The surface covered by this binder ran from the cysteine-bearing active-site motif of a glutaredoxin from Candidatus Nanohalobia, across a neighboring glycine-rich loop, to the edge of a strand. The binder was a helical miniprotein of 92 residues.

Target sequence: MSEEIEVFTTPTCPYCTKIKKWLDENNHSYKEHNVGEDKEQAKRMIQRTGQRGVPQTFIGDETVLGFQPDKIEKAIQKEIES

Starting binder sequence: SLEDLYNRLSDDQKAKASVFMESLELIPMDEIAERSPEAARRVRRVMRDAMRDAERVMRRAIENPPPEGMQRLYEINREMNREVNRIIREAQ

Predicted complex (target, then binder):
Amino acid sequence: MSEEIEVFTTPTCPYCTKIKKWLDENNHSYKEHNVGEDKEQAKRMIQRTGQRGVPQTFIGDETVLGFQPDKIEKAIQKEIES
Amino acid sequence: SLEDLYNRLSDDQKAKASVFMESLELIPMDEIAERSPEAARRVRRVMRDAMRDAERVMRRAIENPPPEGMQRLYEINREMNREVNRIIREAQ
Repeated sequence: MSEEIEVFTTPTCPYCTKIKKWLDENNHSYKEHNVGEDKEQAKRMIQRTGQRGVPQTFIGDETVLGFQPDKIEKAIQKEIES
Repeated sequence: SLEDLYNRLSDDQKAKASVFMESLELIPMDEIAERSPEAARRVRRVMRDAMRDAERVMRRAIENPPPEGMQRLYEINREMNREVNRIIREAQ
């Protein structure tokens, strides 16, 4: 249950595709939520971050907005060390 | 236009700006307008103001790339979303 990564995406979002590819290439497993189809996950995303833009990446209690692989990696390391 | 400026950005700049572009597309304007035409007008005004600010940031970044990049766009996006969420909540 620790190290759970969730990515919130839409099918037409180019940087959503890039973030998933980056996660795959760095051997990080994740659960994907398509916020165009899954209104409950869209609502959860907005309630937690106040943000509608995608991609969003949840790593434990940390959230990262947009394609920011350096910040995602830092958040993963912080989760491992806590 | 905002899209024209976006297309002139570098790949790193586009990555930052794309969050703002996607936020605009994910605002449920049809649903808002059905519920409250006045709320829709308020949301459109908020969006226009945010777009104007974002254009200013993108134009400056194209003409004179700053060391910190386009972090200001995340702030513009955050404020826009906060106001949109507030308007939607008040219309319910």

All structures and effects on binding described here were computed by a model, and none was measured.

At the start, the binder's second helix lay along the target's Y15, C13, G53 and V54, while its fifth helix formed hydrogen bonds with the target's loop at G50, Q51 and R52. Each variant was made from the best design so far and compared with it. All substitutions were in the binder.

The first substitution, E55R, was expected to leave the complex with the target essentially unchanged. Position 55, in the binder's fourth helix, made no lasting contact with the target as either glutamate or arginine, which may be why reversing its charge mattered so little. The binder's Y74 lost its contact with the target's Q68 at no evident cost. The starting design was kept.

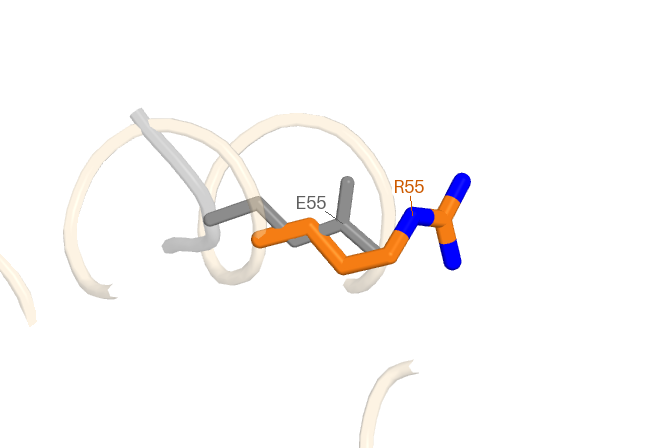
E55R, with no target residue near enough to draw; close-ups show the old side chain in gray, the new one in orange and target residues in blue. The close-ups each come from a single predicted structure, whose polar contacts are dashed; the discussion ignores those that don't recur across predictions.

Against the best design so far, E25R was predicted to bind more strongly. Position 25 lay in the binder's second helix, but neither side chain engaged the target consistently, so the contacts did not explain the gain. An effect on overall charge or on the helix itself was possible. E25R was carried forward.

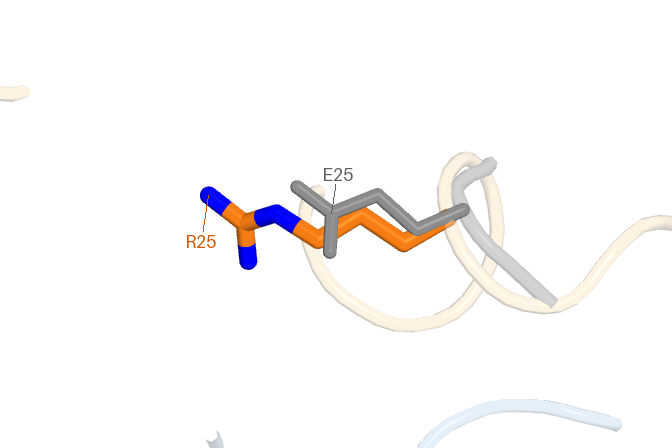
E25R, with no target residue close enough to be shown.

The K14E form of the binder was modelled to grip the target about as tightly. The lysine, in the second helix, had rested against the target's Y15. Glutamate kept that contact and added a hydrogen bond to the tyrosine. An exposed hydrogen bond often just replaces one made with water, which could explain the lack of benefit. K14E was not retained.

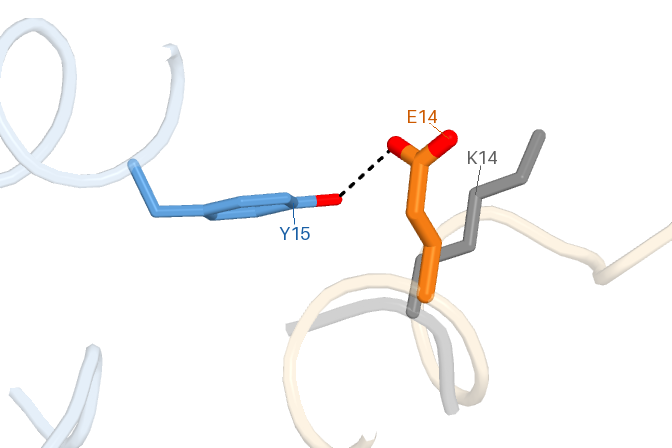
K14E beside the target's Y15.

Together, K14Y and R78E were expected to weaken the complex greatly. The new tyrosine lay against the target's Y15, as the lysine had. In the fifth helix, glutamate settled against the target's Q51, which arginine had only grazed. These contacts offered no clear reason for the loss, and neither substitution could be blamed individually. Both were dropped.

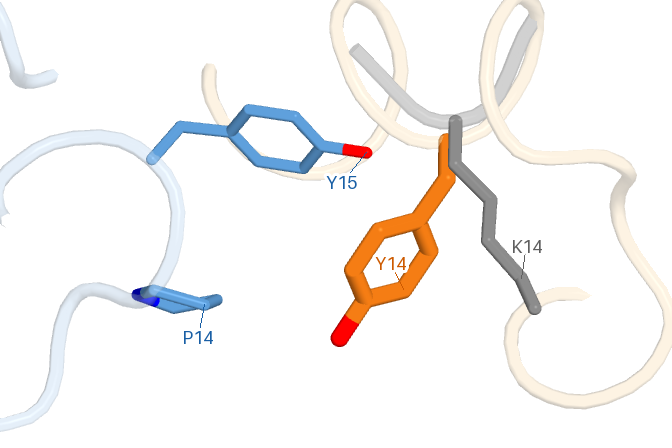
K14Y with the target's P14 and Y15.

Compared with the best design so far, K16E with R78Q gave stronger predicted binding. Position 16, in the second helix, stayed clear of the target, and glutamine at 78 brushed the target's Q51 as lightly as arginine had. The binder's V19 gained a contact with the target's G53, perhaps reflecting a closer fit of the second helix. The credit could not be divided, and both substitutions were carried forward.

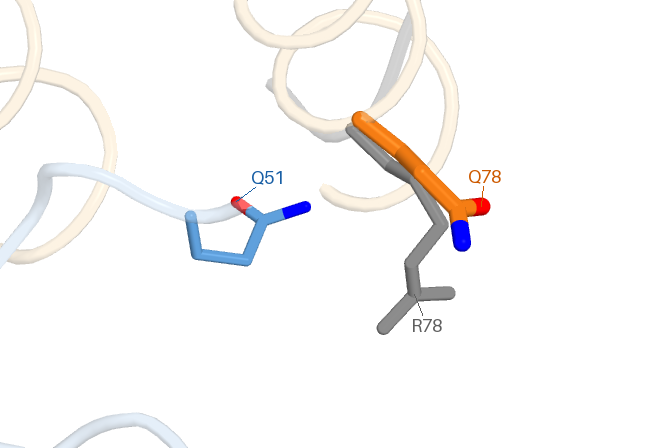
R78Q next to the target's Q51.

The A15Y form of the binder was predicted to hold the target far less tightly. The binder's alanine, in the second helix, had sat against the ring of the target's Y15. With tyrosine in its place, the model found no reliable arrangement of the complex. A methyl group lets a helix approach closely, and there was probably too little room for a second ring. Alanine stayed.

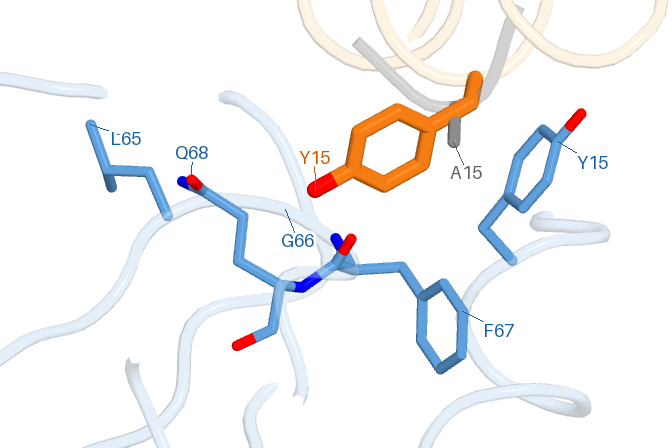
The binder's A15Y among the target's Y15, L65, G66, F67 and Q68.

Combining E22K with Q78S was expected to weaken the complex severely. The binder's E22, in the second helix, had lain against the target's C13 and V54, whereas lysine made no lasting contact. The binder adopted a different pose, in which its S78 met the target's Q68 and hydrogen-bonded to the target's D70. These new contacts apparently could not make up for the original fit, and the pair was discarded.

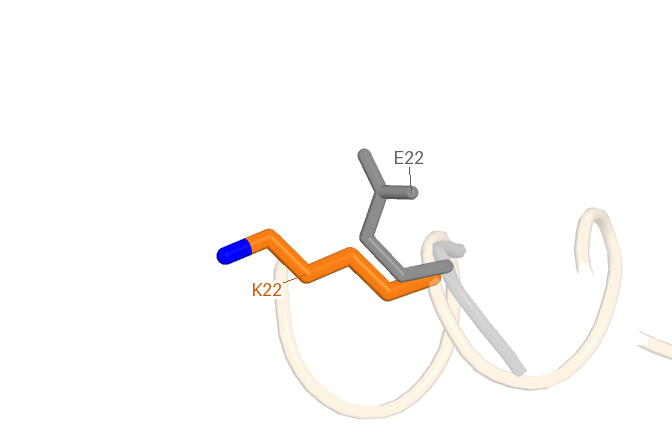
E22K, with the old binder laid onto the new pose and no target residue near enough to draw.

Against the best design so far, V19N with N81V was far weaker in the prediction. The binder's V19 had covered the target's G53 and L65. Its N81, in the fifth helix, had lain against the target's Q51 and hydrogen-bonded to both Q51 and the backbone of R52. The variant had no dependable docking position. It put a polar group on a nonpolar patch and a nonpolar group among hydrogen-bonding partners, and either could have done the damage. Neither was kept.

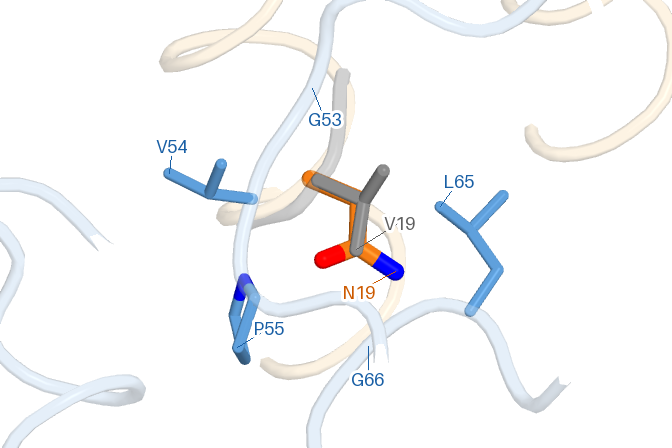
V19N, with the variant laid onto the earlier design's pose, near the target's G53, V54, P55, L65 and G66.

The N85Q form was modelled to grip the target much less tightly. From the fifth helix, asparagine had hydrogen-bonded to the target's R52 and the backbone of G50, but glutamine kept only the bond to R52. The binder's S23 and N81 also lost their bonds to the target's G53 backbone and Q51, respectively, and its V19 left the target's L65. New contacts elsewhere did not appear to compensate. One extra methylene seemed enough to disturb the network, so asparagine remained.

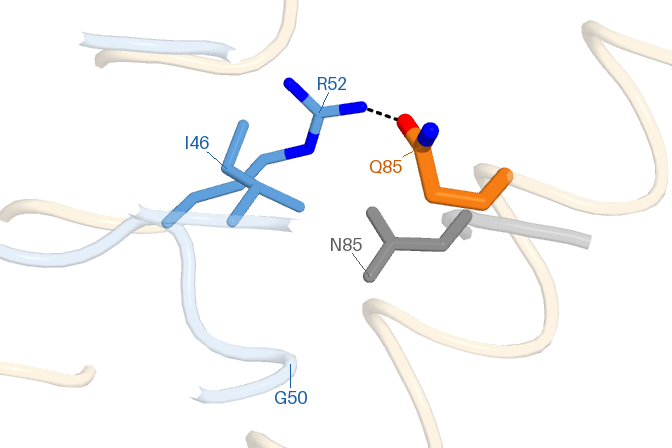
N85Q with the target's I46, G50 and R52.

The pair A15M and N81D was expected to weaken the complex. Methionine touched the target's F67 as well as Y15, its flexible chain perhaps fitting where tyrosine had not. Aspartate kept the bond to the target's R52 backbone, but both it and the binder's N77 lost hydrogen bonds to the target's Q51. Crowding at 15 or the loss of asparagine's amide donor at 81 might have been responsible. The pair was set aside.

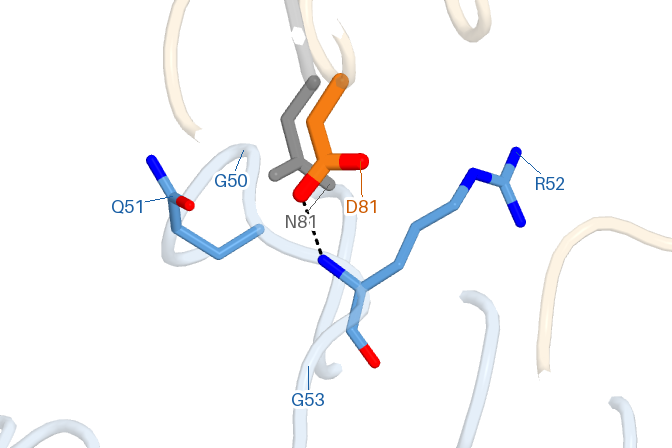
N81D beside the target's G50, Q51, R52 and G53.

Relative to the best design so far, Y6M was computed to bind far more weakly. This tyrosine, in the first helix, had only skimmed the target's Y15, and methionine made no lasting contact. Farther away, the binder's N81 lost its bond to the target's R52 backbone, and its L26 shifted from the target's T10 to R52. So large an effect from a marginal contact suggested that the ring helped position the binder's helices. Y6 was kept.

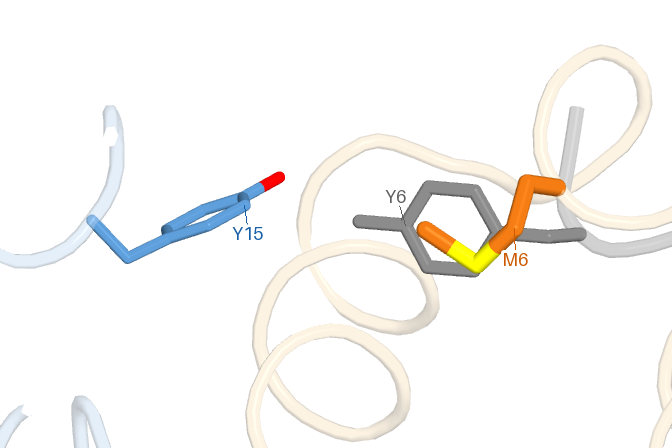
Y6M near the target's Y15.

The binder carrying S23T and R41E was predicted to grip the target more tightly. Threonine, in the second helix, preserved serine's hydrogen bond to the target's G53 backbone while adding a methyl group. Position 41, in the fourth helix, remained out of contact, and the binder's N77 lost its bond to the target's Q51. The contacts did not account for the improvement or show which substitution supplied it. Both were carried forward.

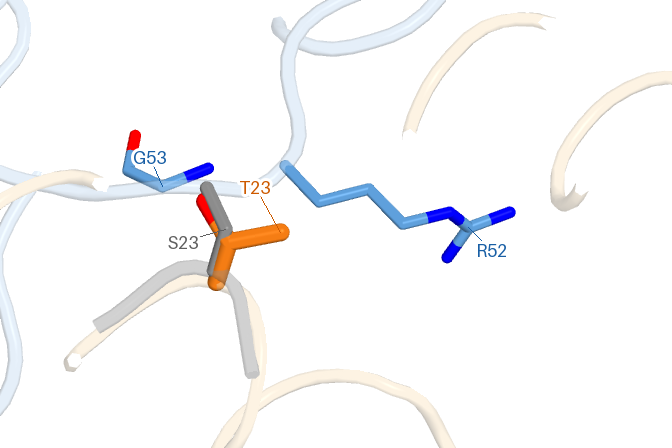
S23T with the target's R52 and G53.

N81Q was expected to weaken the complex substantially. Glutamine reproduced asparagine's hydrogen bonds to the target's Q51 and R52 backbone, and also leaned against R52. However, the binder's N85, one helical turn away, lost its bond to the target's G50 backbone. The longer side chain may have kept its own partners at the price of displacing its neighbor. It was not adopted.

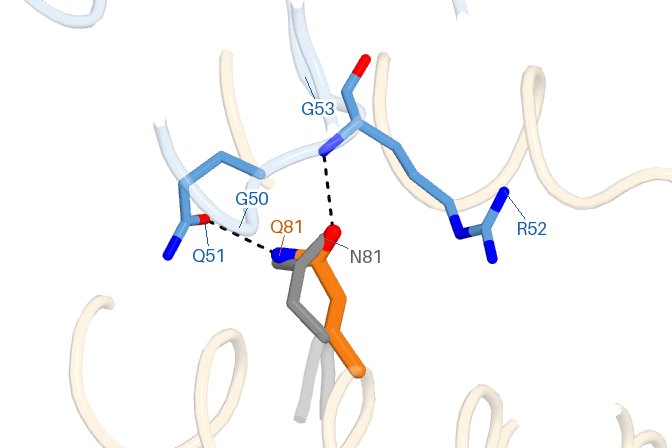
N81Q among the target's G50, Q51, R52 and G53.

Against the best design so far, E22K on its own gave far weaker predicted binding. Where glutamate had fitted against the target's C13 and V54, lysine left the model unable to place the binder with confidence. E22K could therefore have sufficed for the earlier loss with Q78S. In glutaredoxins, this region commonly accommodates the negatively charged glutathione, so a long, positive side chain may have suited it poorly. Glutamate stayed.

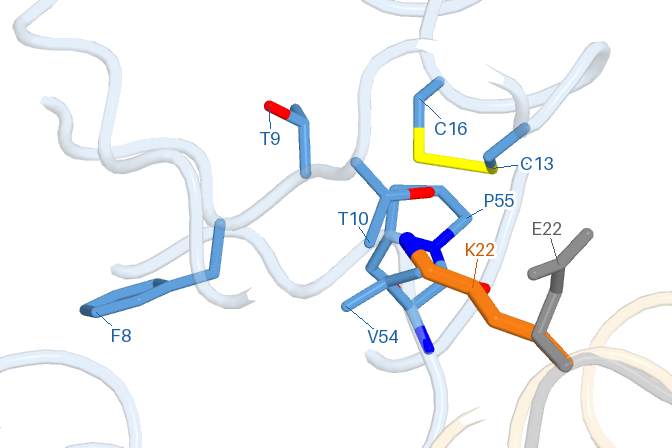
E22K, with the variant laid onto the earlier design's pose, near the target's F8, T9, T10, C13, C16, V54 and P55.

The N77F form was modelled to hold the target far less tightly. Both side chains at this fifth-helix position made only glancing contact with the target's Q51. Elsewhere, the binder's E22, L26 and N81 lost their respective contacts with the target's C13, V54 and R52 backbone, although its V19 and N81 picked up others. The bulky ring may have shifted how the helices sat. N77 was retained.

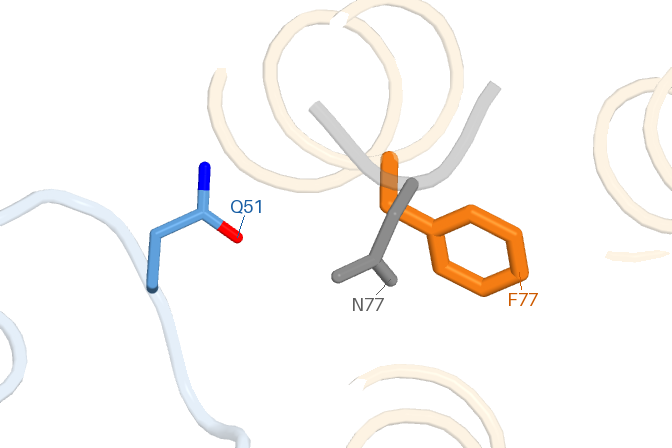
N77F next to the target's Q51.

N81L was expected to weaken the complex sharply. Leucine is close to asparagine in size, but its side chain could not replace the hydrogen bonds to the target's Q51 and R52 backbone, and no convincing bound arrangement emerged. Alongside the valine, aspartate and glutamine variants, this suggested that the site needed both an amide and a short reach. The substitution was dropped.

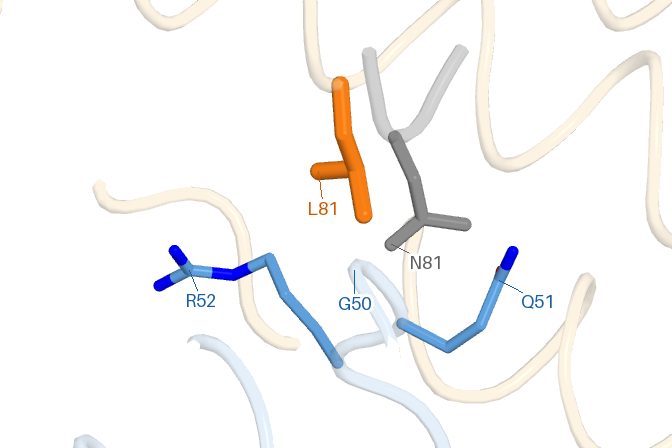
N81L with the target's G50, Q51 and R52.

Compared with the best design so far, S18L was much weaker in predicted binding. The small serine had nestled against the target's Y15, one turn along from the binder's A15. With leucine, the binder's placement became uncertain. Although leucine often pairs well with an aromatic ring, here it probably lacked the space. Serine remained.

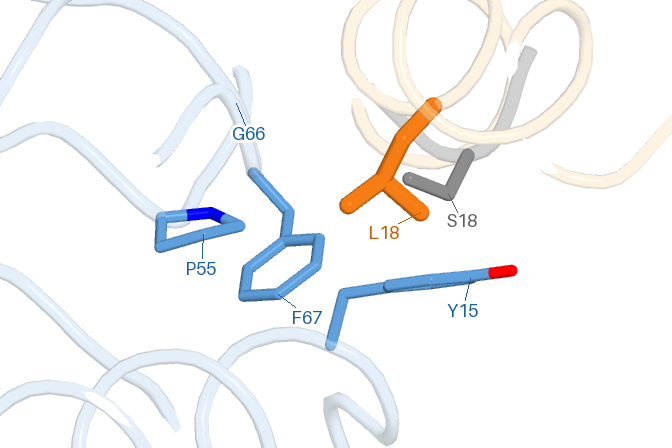
S18L among the target's Y15, P55, G66 and F67.

The binder with L26N and Q78T was predicted to grip the target about as tightly. Leucine, in the second helix, had covered the target's T10, V35 and V54. Asparagine gave this up for a hydrogen bond to the target's R52 backbone, while the binder's T78 and N77 each bonded to the target's Q51. Polar gains may have offset the lost nonpolar contact, though the separate effects were unknown. The pair was not kept.

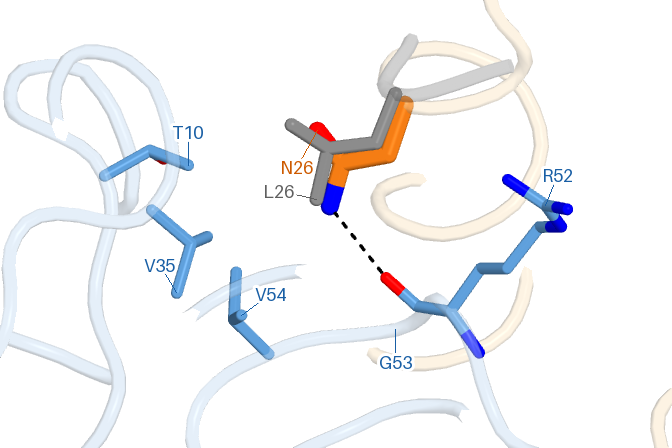
L26N with the target's T10, V35, R52, G53 and V54.

The best design overall carried K16E, S23T, E25R, R41E and R78Q. It was predicted to bind far better than the starting design, with a confidently modelled interface that included a salt bridge between the binder's E31, in the third helix, and the target's K39.

Final binder sequence: SLEDLYNRLSDDQKAEASVFMETLRLIPMDEIAERSPEAAERVRRVMRDAMRDAERVMRRAIENPPPEGMQRLYEINQEMNREVNRIIREAQ

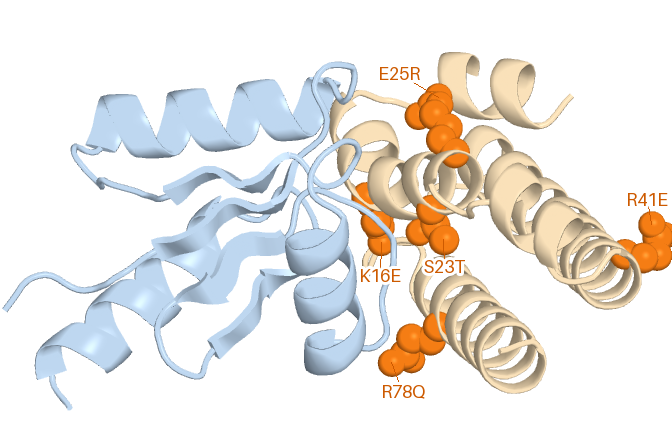
The whole final complex, with the target in pale blue, the binder in pale orange and side chains that differ from the start as orange spheres.

For this target, the predictions favored a close-fitting second helix. That meant small side chains at binder positions 15 and 18 against the target's Y15, glutamate at 22 against its C13 and V54, and serine or threonine at 23 to bond with its G53 backbone. Nonpolar V19 covered the target's G53 and L65, and L26 covered its T10, V35 and V54, though neither was varied alone and L26 was replaceable within a pair. On the fifth helix, the predictions favored asparagines at 81 and 85, short amides matched to the target's loop from G50 to R52. They also favored keeping the binder's Y6.

The changes to avoid, by these predictions, were bulky side chains at binder positions 15, 18 and 77, lysine at 22, longer amides at 81 or 85, and a nonpolar residue at 81. Every variant that improved predicted binding preserved the central contacts and included a charge change at a position with little or no contact with the target.